Designing a minibinder for a cAMP-binding domain from Alcanivoracaceae

Target sequence: MSQVMDVLSRMRLFAGLSDEELGVLEKLVFVNRVPAGEPVCREGDRSDFVCFVVRGCLDIVKNSEAGGEVVIAHLRPGDSMGEMALVDHEPRSATVRAAEDATLIVLTRKGVEQLRKRSPHAVSLIMENIARLLCLHLRRTSSQLAQFKLPVG

Starting binder, 69 residues: NMEDDIITVNELFDLLTELASGEATFEEIKERLKEKYEEAKKEGKGPEKIYEEQMRRLEEAYEDIKAYQ

Predicted starting complex, target first:
Amino acid sequence: MSQVMDVLSRMRLFAGLSDEELGVLEKLVFVNRVPAGEPVCREGDRSDFVCFVVRGCLDIVKNSEAGGEVVIAHLRPGDSMGEMALVDHEPRSATVRAAEDATLIVLTRKGVEQLRKRSPHAVSLIMENIARLLCLHLRRTSSQLAQFKLPVG
Amino acid sequence: NMEDDIITVNELFDLLTELASGEATFEEIKERLKEKYEEAKKEGKGPEKIYEEQMRRLEEAYEDIKAYQ
């Protein structure tokens, strides 16, 4: 209980939420334990949730044309995935599987809709925080592109 | 085998959101999973091992929800 609240209070996604707003949110998330080797979600799923890694490690996996699976990224404690699922409705482009026993905190789109009814301001802040994360990512990507814009020159 | 799941992860997580918020009781959610299993079994599908595993995960999640609520 206090451990879940502590995790939520430290997430960038929830920056600016009051203790009262975090208390409402705490009732709308759940802890999910995933044994090593088990999927969190599969490529192609309509997945409408965000996961926060508390313990363990997750692998992001894509199917290759050769018929095998390729691990393209890892998620570790403090990492999250799927924030854009709260904004858009795109199917998962990759499978996410526990590389070792993992403990996650899950917030679903359903949970966000319930939060909107009880604390619309909290949802406004969450959406603003998603926008900030996207701005940061865009600035980093733009900076990286500027470094490589001279390969012709 | 993974395509033989009784419910999808997204469906399971929506049920767990209902449980955490108090919108549904644990007994109601267990009944929904059991109904899906019985439907699959009538179609000659739904390995019992998969049903038992999904039920076990549901029970574990419920205990965690109780612990923090």

The target was an Alcanivoracaceae cAMP-binding domain of the kind found in CRP and in regulatory subunits of cAMP-dependent protein kinases. The site centred on strands bearing the hydrophobic F30, V31, F49 and V106 beside the polar N32 and T108. Around them lay charged residues, including R33, E38 and K110.

The binder met this surface with helices 1 and 3. Each trial added mutations to the template, meaning the best design so far, and was judged against it. Structures and binding changes alike were computed, not measured in the lab.

1. The E18F+A67L+Y68E variant looked like a worse binder than the template in the prediction. On helix 1, F18 lay against target K110 and Q114 but could not keep the glutamate's salt bridge to K110. On helix 3, E68 still touched target V4 but lost the tyrosine's contact with V31, while position 67 made no lasting contact in either form. Either loss could have contributed.

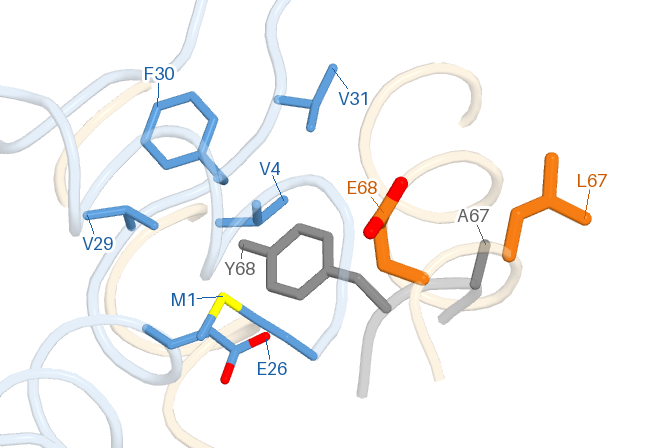
Binder Y68E and A67L near target V4 and V31, with old side chains in gray, new ones in orange and target residues in blue. Dashes in these pictures mark polar contacts in a single prediction; the text follows the consensus of the predictions, so the two can differ.

2. There was reason to expect that F13W made binding much weaker. Binder F13, on helix 1, nestled among target F30, N32, F49 and V106, whereas the tryptophan variant could not be placed reliably. The larger double ring probably did not fit a space that accommodated phenylalanine.

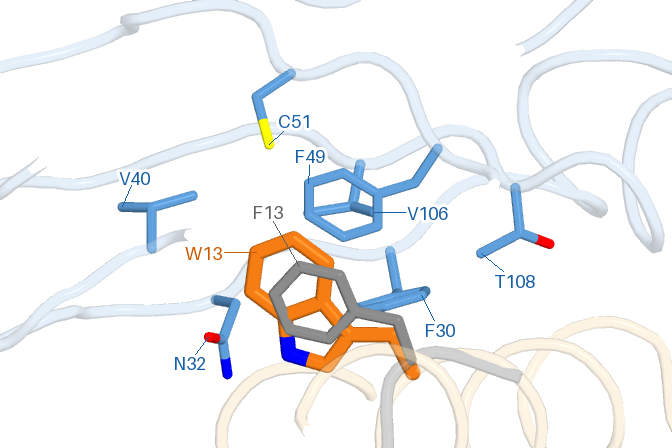
Binder F13W among target F30, N32, F49 and V106.

3. For binding to the target, Y68R was predicted to be beneficial. The tyrosine had rested against target V4 and V31. Arginine kept the V4 contact and hydrogen-bonded to the backbone of target E26 and V29. Its long side chain ends in donors well suited to exposed carbonyl oxygens, which apparently outweighed losing the V31 contact and that between binder I65 and target F30. Y68R entered the template.

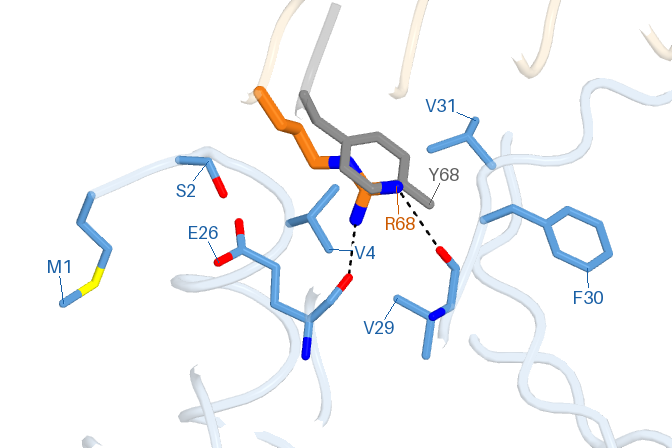
Binder Y68R with target V4, E26, V29 and V31.

4. The E18D+E23K+D64A variant looked like a far worse binder when modelled. In the template, binder E18 and D64 formed salt bridges with target K110 and R33, respectively, while the loop residue E23 only grazed target K110 and Q114. Alanine at 64 could not have paired with R33, a plausible cost, but the variant had no trustworthy pose and the mutations could not be separated.

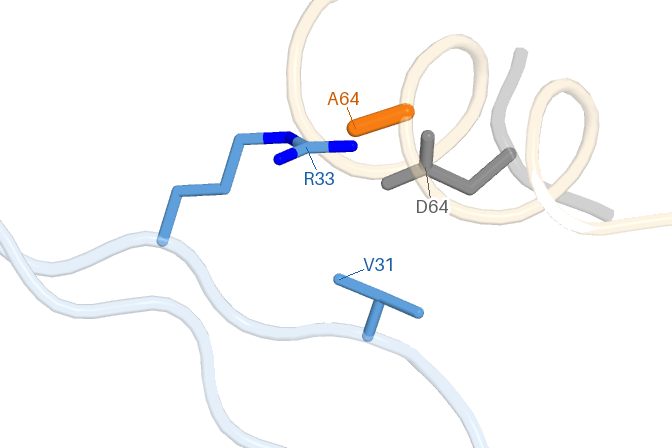
Binder D64A beside target V31 and R33, with the variant laid onto the earlier design's pose.

5. There was reason to expect that E3A+E18D+R57K made binding stronger. On helix 3, R57 had only brushed target N32, whereas K57 hydrogen-bonded to N32 and to the backbone of R33. The shorter D18 kept the salt bridge to target K110 with less packing, and loop position 3 had no stable contact before or after. The lysine's new bonds seemed the likeliest explanation, though it was not tested alone. All three mutations were carried forward.

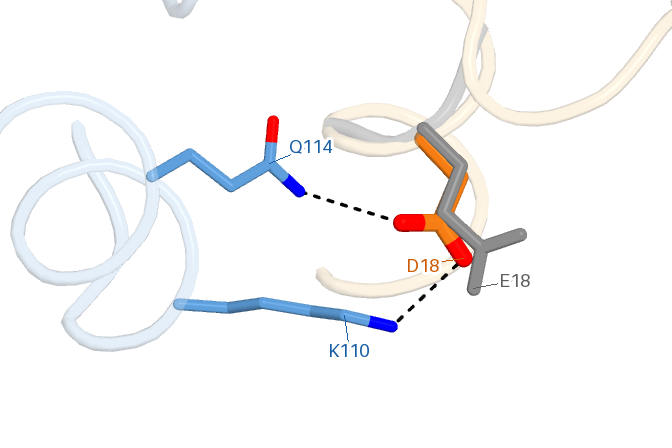
Binder E18D near target K110 and Q114.

6. For predicted binding, F13H+D14E was strongly detrimental. H13 touched target F30, F49 and T108 but no longer N32 or V106, while E14 lay against target K110 as D14 had. The binder shifted, parting its V9 from target F49 and its T17 from target K110. A smaller, more polar ring probably suited the hydrophobic patch poorly, although D14E may have shared the blame.

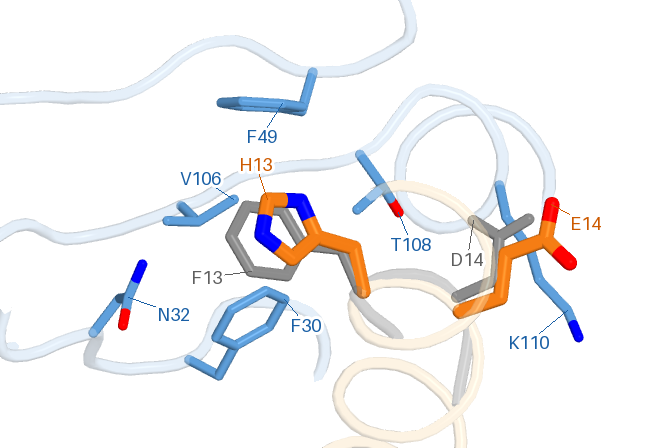
Binder F13H and D14E with target F30, F49, T108 and K110.

7. The modelled D14E+R68F variant looked like a worse binder than the template. F68 rested on target V4 and V31, but its ring could not replace the arginine's hydrogen bonds to the E26 and V29 backbone. Position 14 stayed against target K110, while binder T17 again lost that contact. The missing hydrogen bonds offered a reasonable explanation, without clearing D14E.

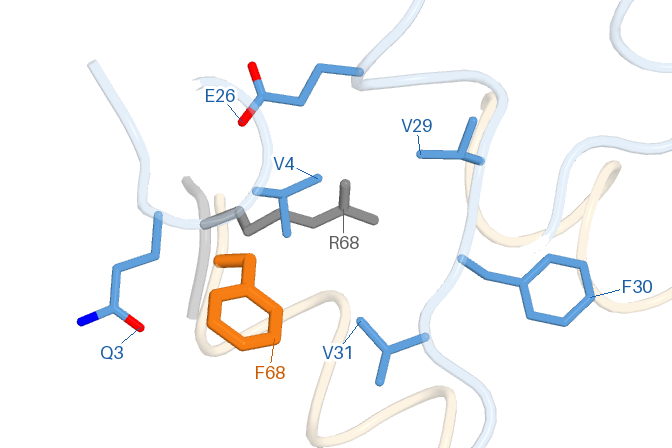
Binder R68F near target V4, E26, V29 and V31.

8. I50S+E53R was expected to make binding stronger. On helix 3, binder E53 had held a negative charge close to target E38. R53 made only slight contact with E38, but the like-charge pairing was gone, and binder K57 gained a salt bridge to that glutamate. Position 50 had no steady contact in either form. Relief of repulsion was a plausible cause, though an indirect effect of I50S remained possible. Both mutations joined the template.

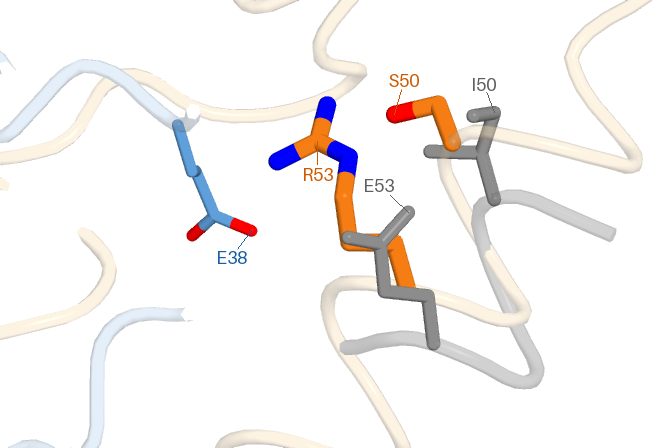
Binder E53R and I50S with target E38.

9. For binding to the target, F13I+E23Y+R68M was computed to be highly detrimental. No dependable pose emerged. The mutations replaced the flat ring on the target's F30 and F49 patch with a branched side chain, and removed the donors that reached the E26 and V29 backbone. Either seemed more likely to matter than replacing binder E23, which had scarcely reached target Q114.

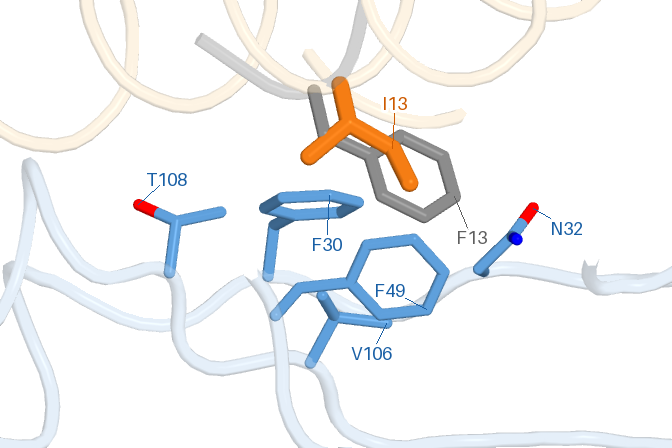
Binder F13I among target F30, N32, F49 and V106.

10. The K57R+D64A variant looked like a much worse binder in the prediction. R57 merely skimmed target N32, giving up the lysine's bonds to N32, the R33 backbone and E38. A64 lost the salt bridge to target R33 and most of the contact with V31. Helix 3 thus lost polar attachments at both positions, which could explain the size of the drop.

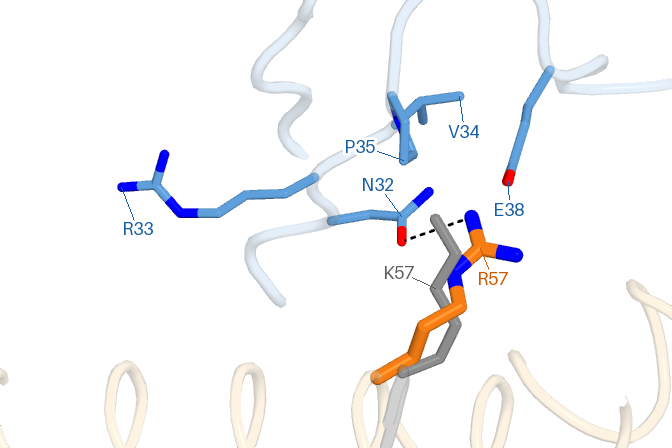
Binder K57R beside target N32, R33 and E38.

11. There was reason to expect that F13D made binding far weaker. The variant could not be positioned with confidence. Aspartate removed the ring that had covered target F30, F49 and V106 and offered a small charged group instead. Burying a carboxylate without a partner is costly, so the loss probably reflected both shape and polarity.

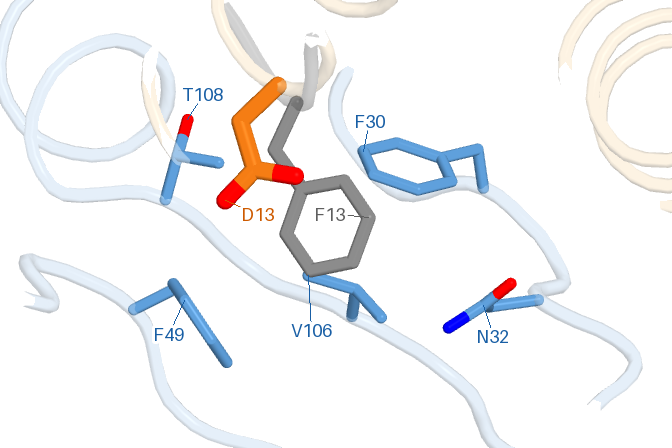
Binder F13D near target F30, F49 and V106, with the variant laid onto the earlier design's pose.

12. For predicted binding, A3V+N10E+E60W was roughly neutral. Binder N10, on helix 1, had hydrogen-bonded to target D48 and to the backbone of R46 and D48, while E10 kept only contact with S47. V3 lost a faint touch on target R42, and binder V9 left target F49. In return, W60 on helix 3 lay against target R33 and P35, where glutamate had hardly reached R33, and binder F13 gained target T108. Gains and losses may have cancelled, and the template was unchanged.

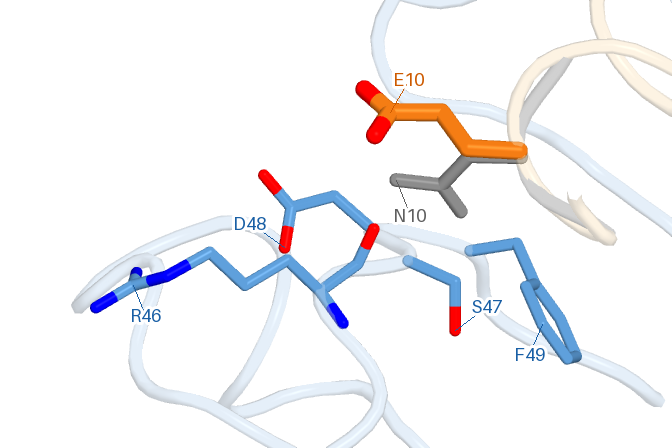
Binder N10E beside target R46, S47 and D48.

13. The E23S+K57H+R68Y variant looked like a poorer binder when modelled. H57 kept the hydrogen bond to target N32 but lost the links to R33 and E38. Y68 touched target Q3, V4 and V31 and hydrogen-bonded to R33, yet gave up the E26 and V29 backbone. Position 23 stayed marginal to target Q114. The result agreed with the preference for arginine over tyrosine in trial 3, although the other mutations may have contributed.

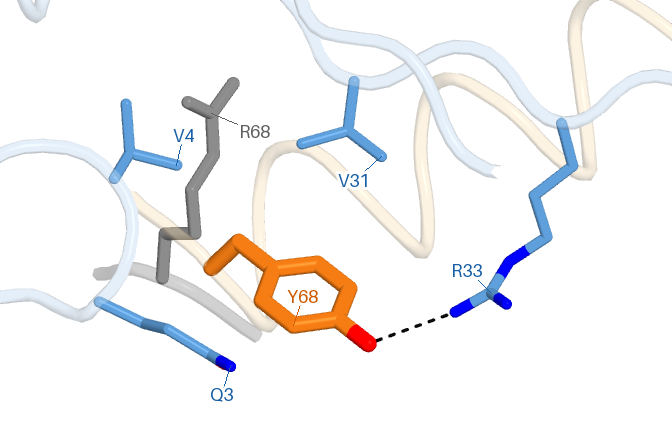
Binder R68Y with target Q3, V4, V31 and R33, the old binder laid onto the new pose.

14. L16F was expected to make binding neither stronger nor weaker. Leucine and phenylalanine at this helix 1 position both leaned on target F30. The position apparently had room for either hydrophobic shape, but the ring found no new partner and was not kept.

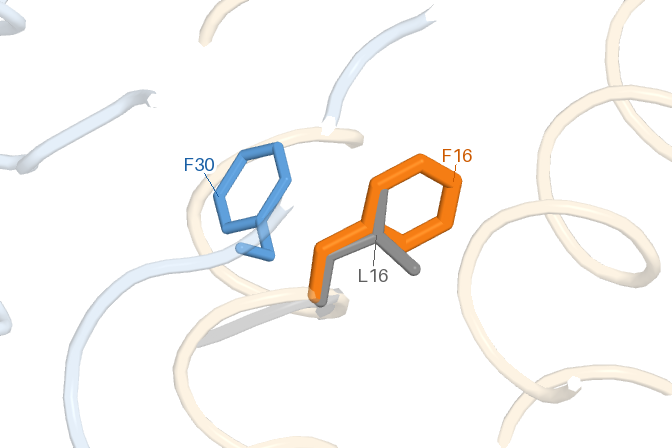
Binder L16F against target F30.

15. For binding to the target, L12F+L33F+E43K was predicted to be detrimental. Binder position 12 on helix 1 and positions 33 and 43 on helix 2 had no lasting target contact before or after, so the contacts did not explain the result. The bulkier rings might have disturbed the binder's own packing.

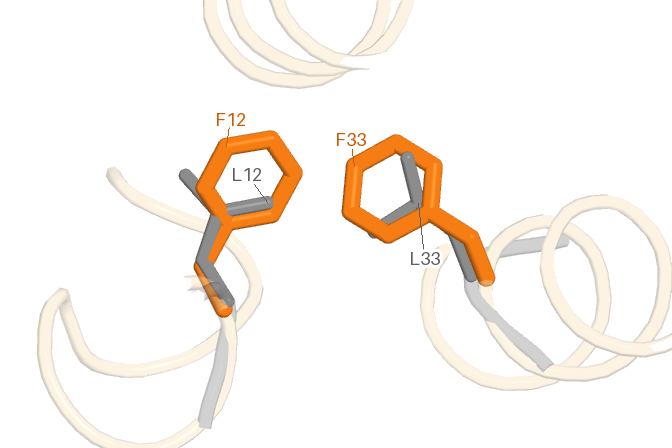
Binder L12F and L33F, with no target residue close enough to be drawn.

16. The R68L variant looked like a worse binder than the template in the prediction. Leucine only grazed target S2 and V4, where arginine had rested on V4 and bonded to the backbone of E26 and V29. As a lone mutation, it supported the inference that this position benefited from reach and hydrogen-bond donors more than from hydrophobicity.

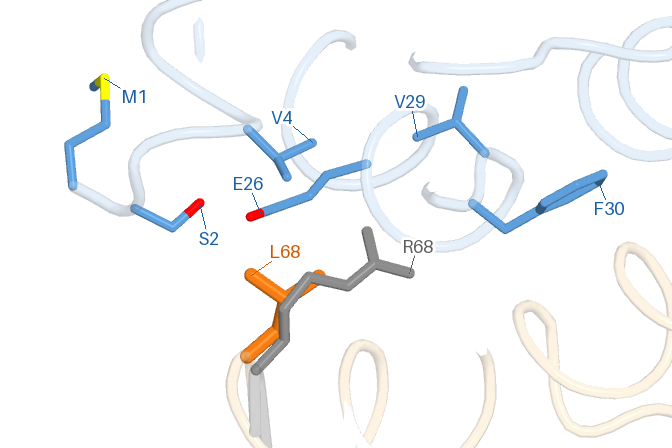
Binder R68L near target S2, V4, E26 and V29.

17. There was reason to expect that K57Q left binding about the same. Glutamine kept the hydrogen bond to target N32 while losing the bond to the R33 backbone and the salt bridge to E38. This suggested that a positive charge was dispensable here and that reaching N32 might be enough. The template retained K57.

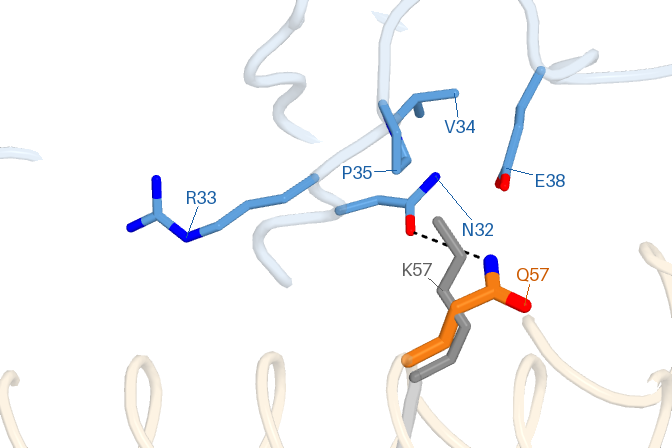
Binder K57Q beside target N32, R33 and E38.

18. For computed binding, M2Q+K57D+D64K was severely detrimental. In the binder's opening loop, Q2 lost the methionine's contacts with target P39 and R42. D57 lost all the lysine's contacts, K64 faced target R33 with a like charge in place of a salt bridge, and binder N10 came away from target S47. Both charge reversals opposed the nearby target charges, E38 and R33, and probably hurt, though their shares were unknown.

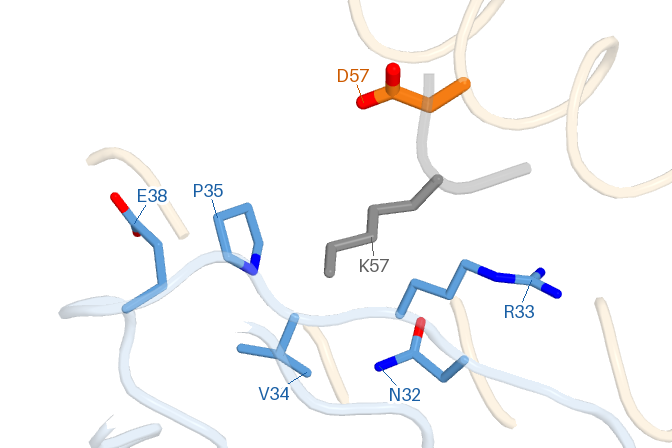
Binder K57D near target N32, R33 and E38.

19. The modelled D14E+T17Y+A20W variant looked like a far worse binder. Y17 lay against target K110 and G111 but lost the threonine's hydrogen bond to T108, and E14 lost contact with K110. Where A20 had lightly touched target K27, L28 and V29, W20 pressed on V29 and F30 and bonded to the E26 and V29 backbone. Meanwhile binder S21 lost its hydrogen bonds to target K27 and Q114, and binder R68 left target V4. Added bulk on helix 1 seemed to have displaced more useful contacts than it supplied.

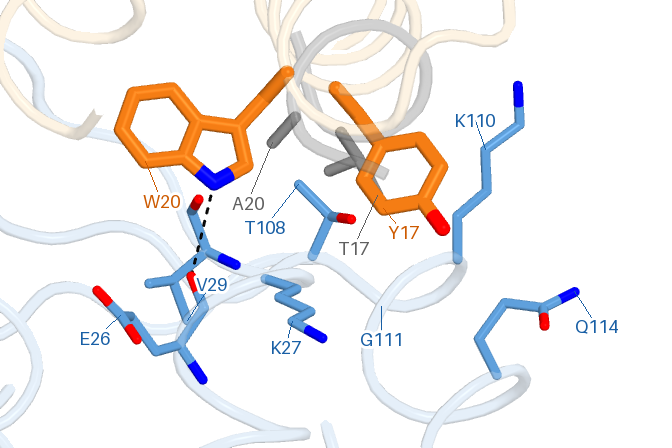
Binder T17Y and A20W with target E26, K27, V29, T108 and K110.

The best design overall was the template from trial 8, carrying E3A+E18D+I50S+E53R+R57K+Y68R. It was predicted to bind far better than the starting design, and its interface was modelled with confidence.

Final binder: NMADDIITVNELFDLLTDLASGEATFEEIKERLKEKYEEAKKEGKGPEKSYERQMRKLEEAYEDIKARQ

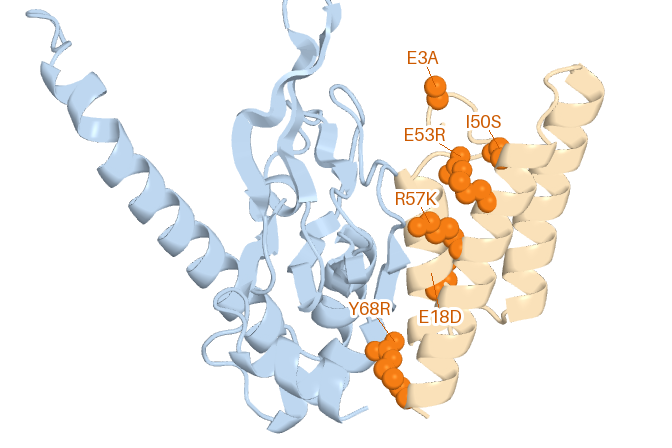
The whole final complex, with the target in pale blue, the binder in pale orange and side chains that differ from the start as orange spheres.

On helix 1, the predictions favored phenylalanine at binder position 13, seated among target F30, N32, F49 and V106. Hydrophobic neighbours flanked it, with valine at 9 and either leucine or phenylalanine at 16. The best design surrounded this core with compact polar residues: N10 at the target's R46 to D48 loop, T17 at target T108, S21 at target K27 and Q114, and D14 and D18 beside target K110. None of these polar positions was tested alone.

On helix 3, the predictions favored arginine at 68, reaching the backbone of target E26 and V29, and lysine or glutamine at 57, bonding to target N32. Combined mutations also pointed to aspartate at 64 opposite target R33, and to arginine rather than glutamate at 53 near target E38. The choices to avoid were a larger ring or a charge at 13, a hydrophobic or aromatic residue at 68 and, less certainly, bulky rings at 17 and 20 or like charges facing target R33 and E38.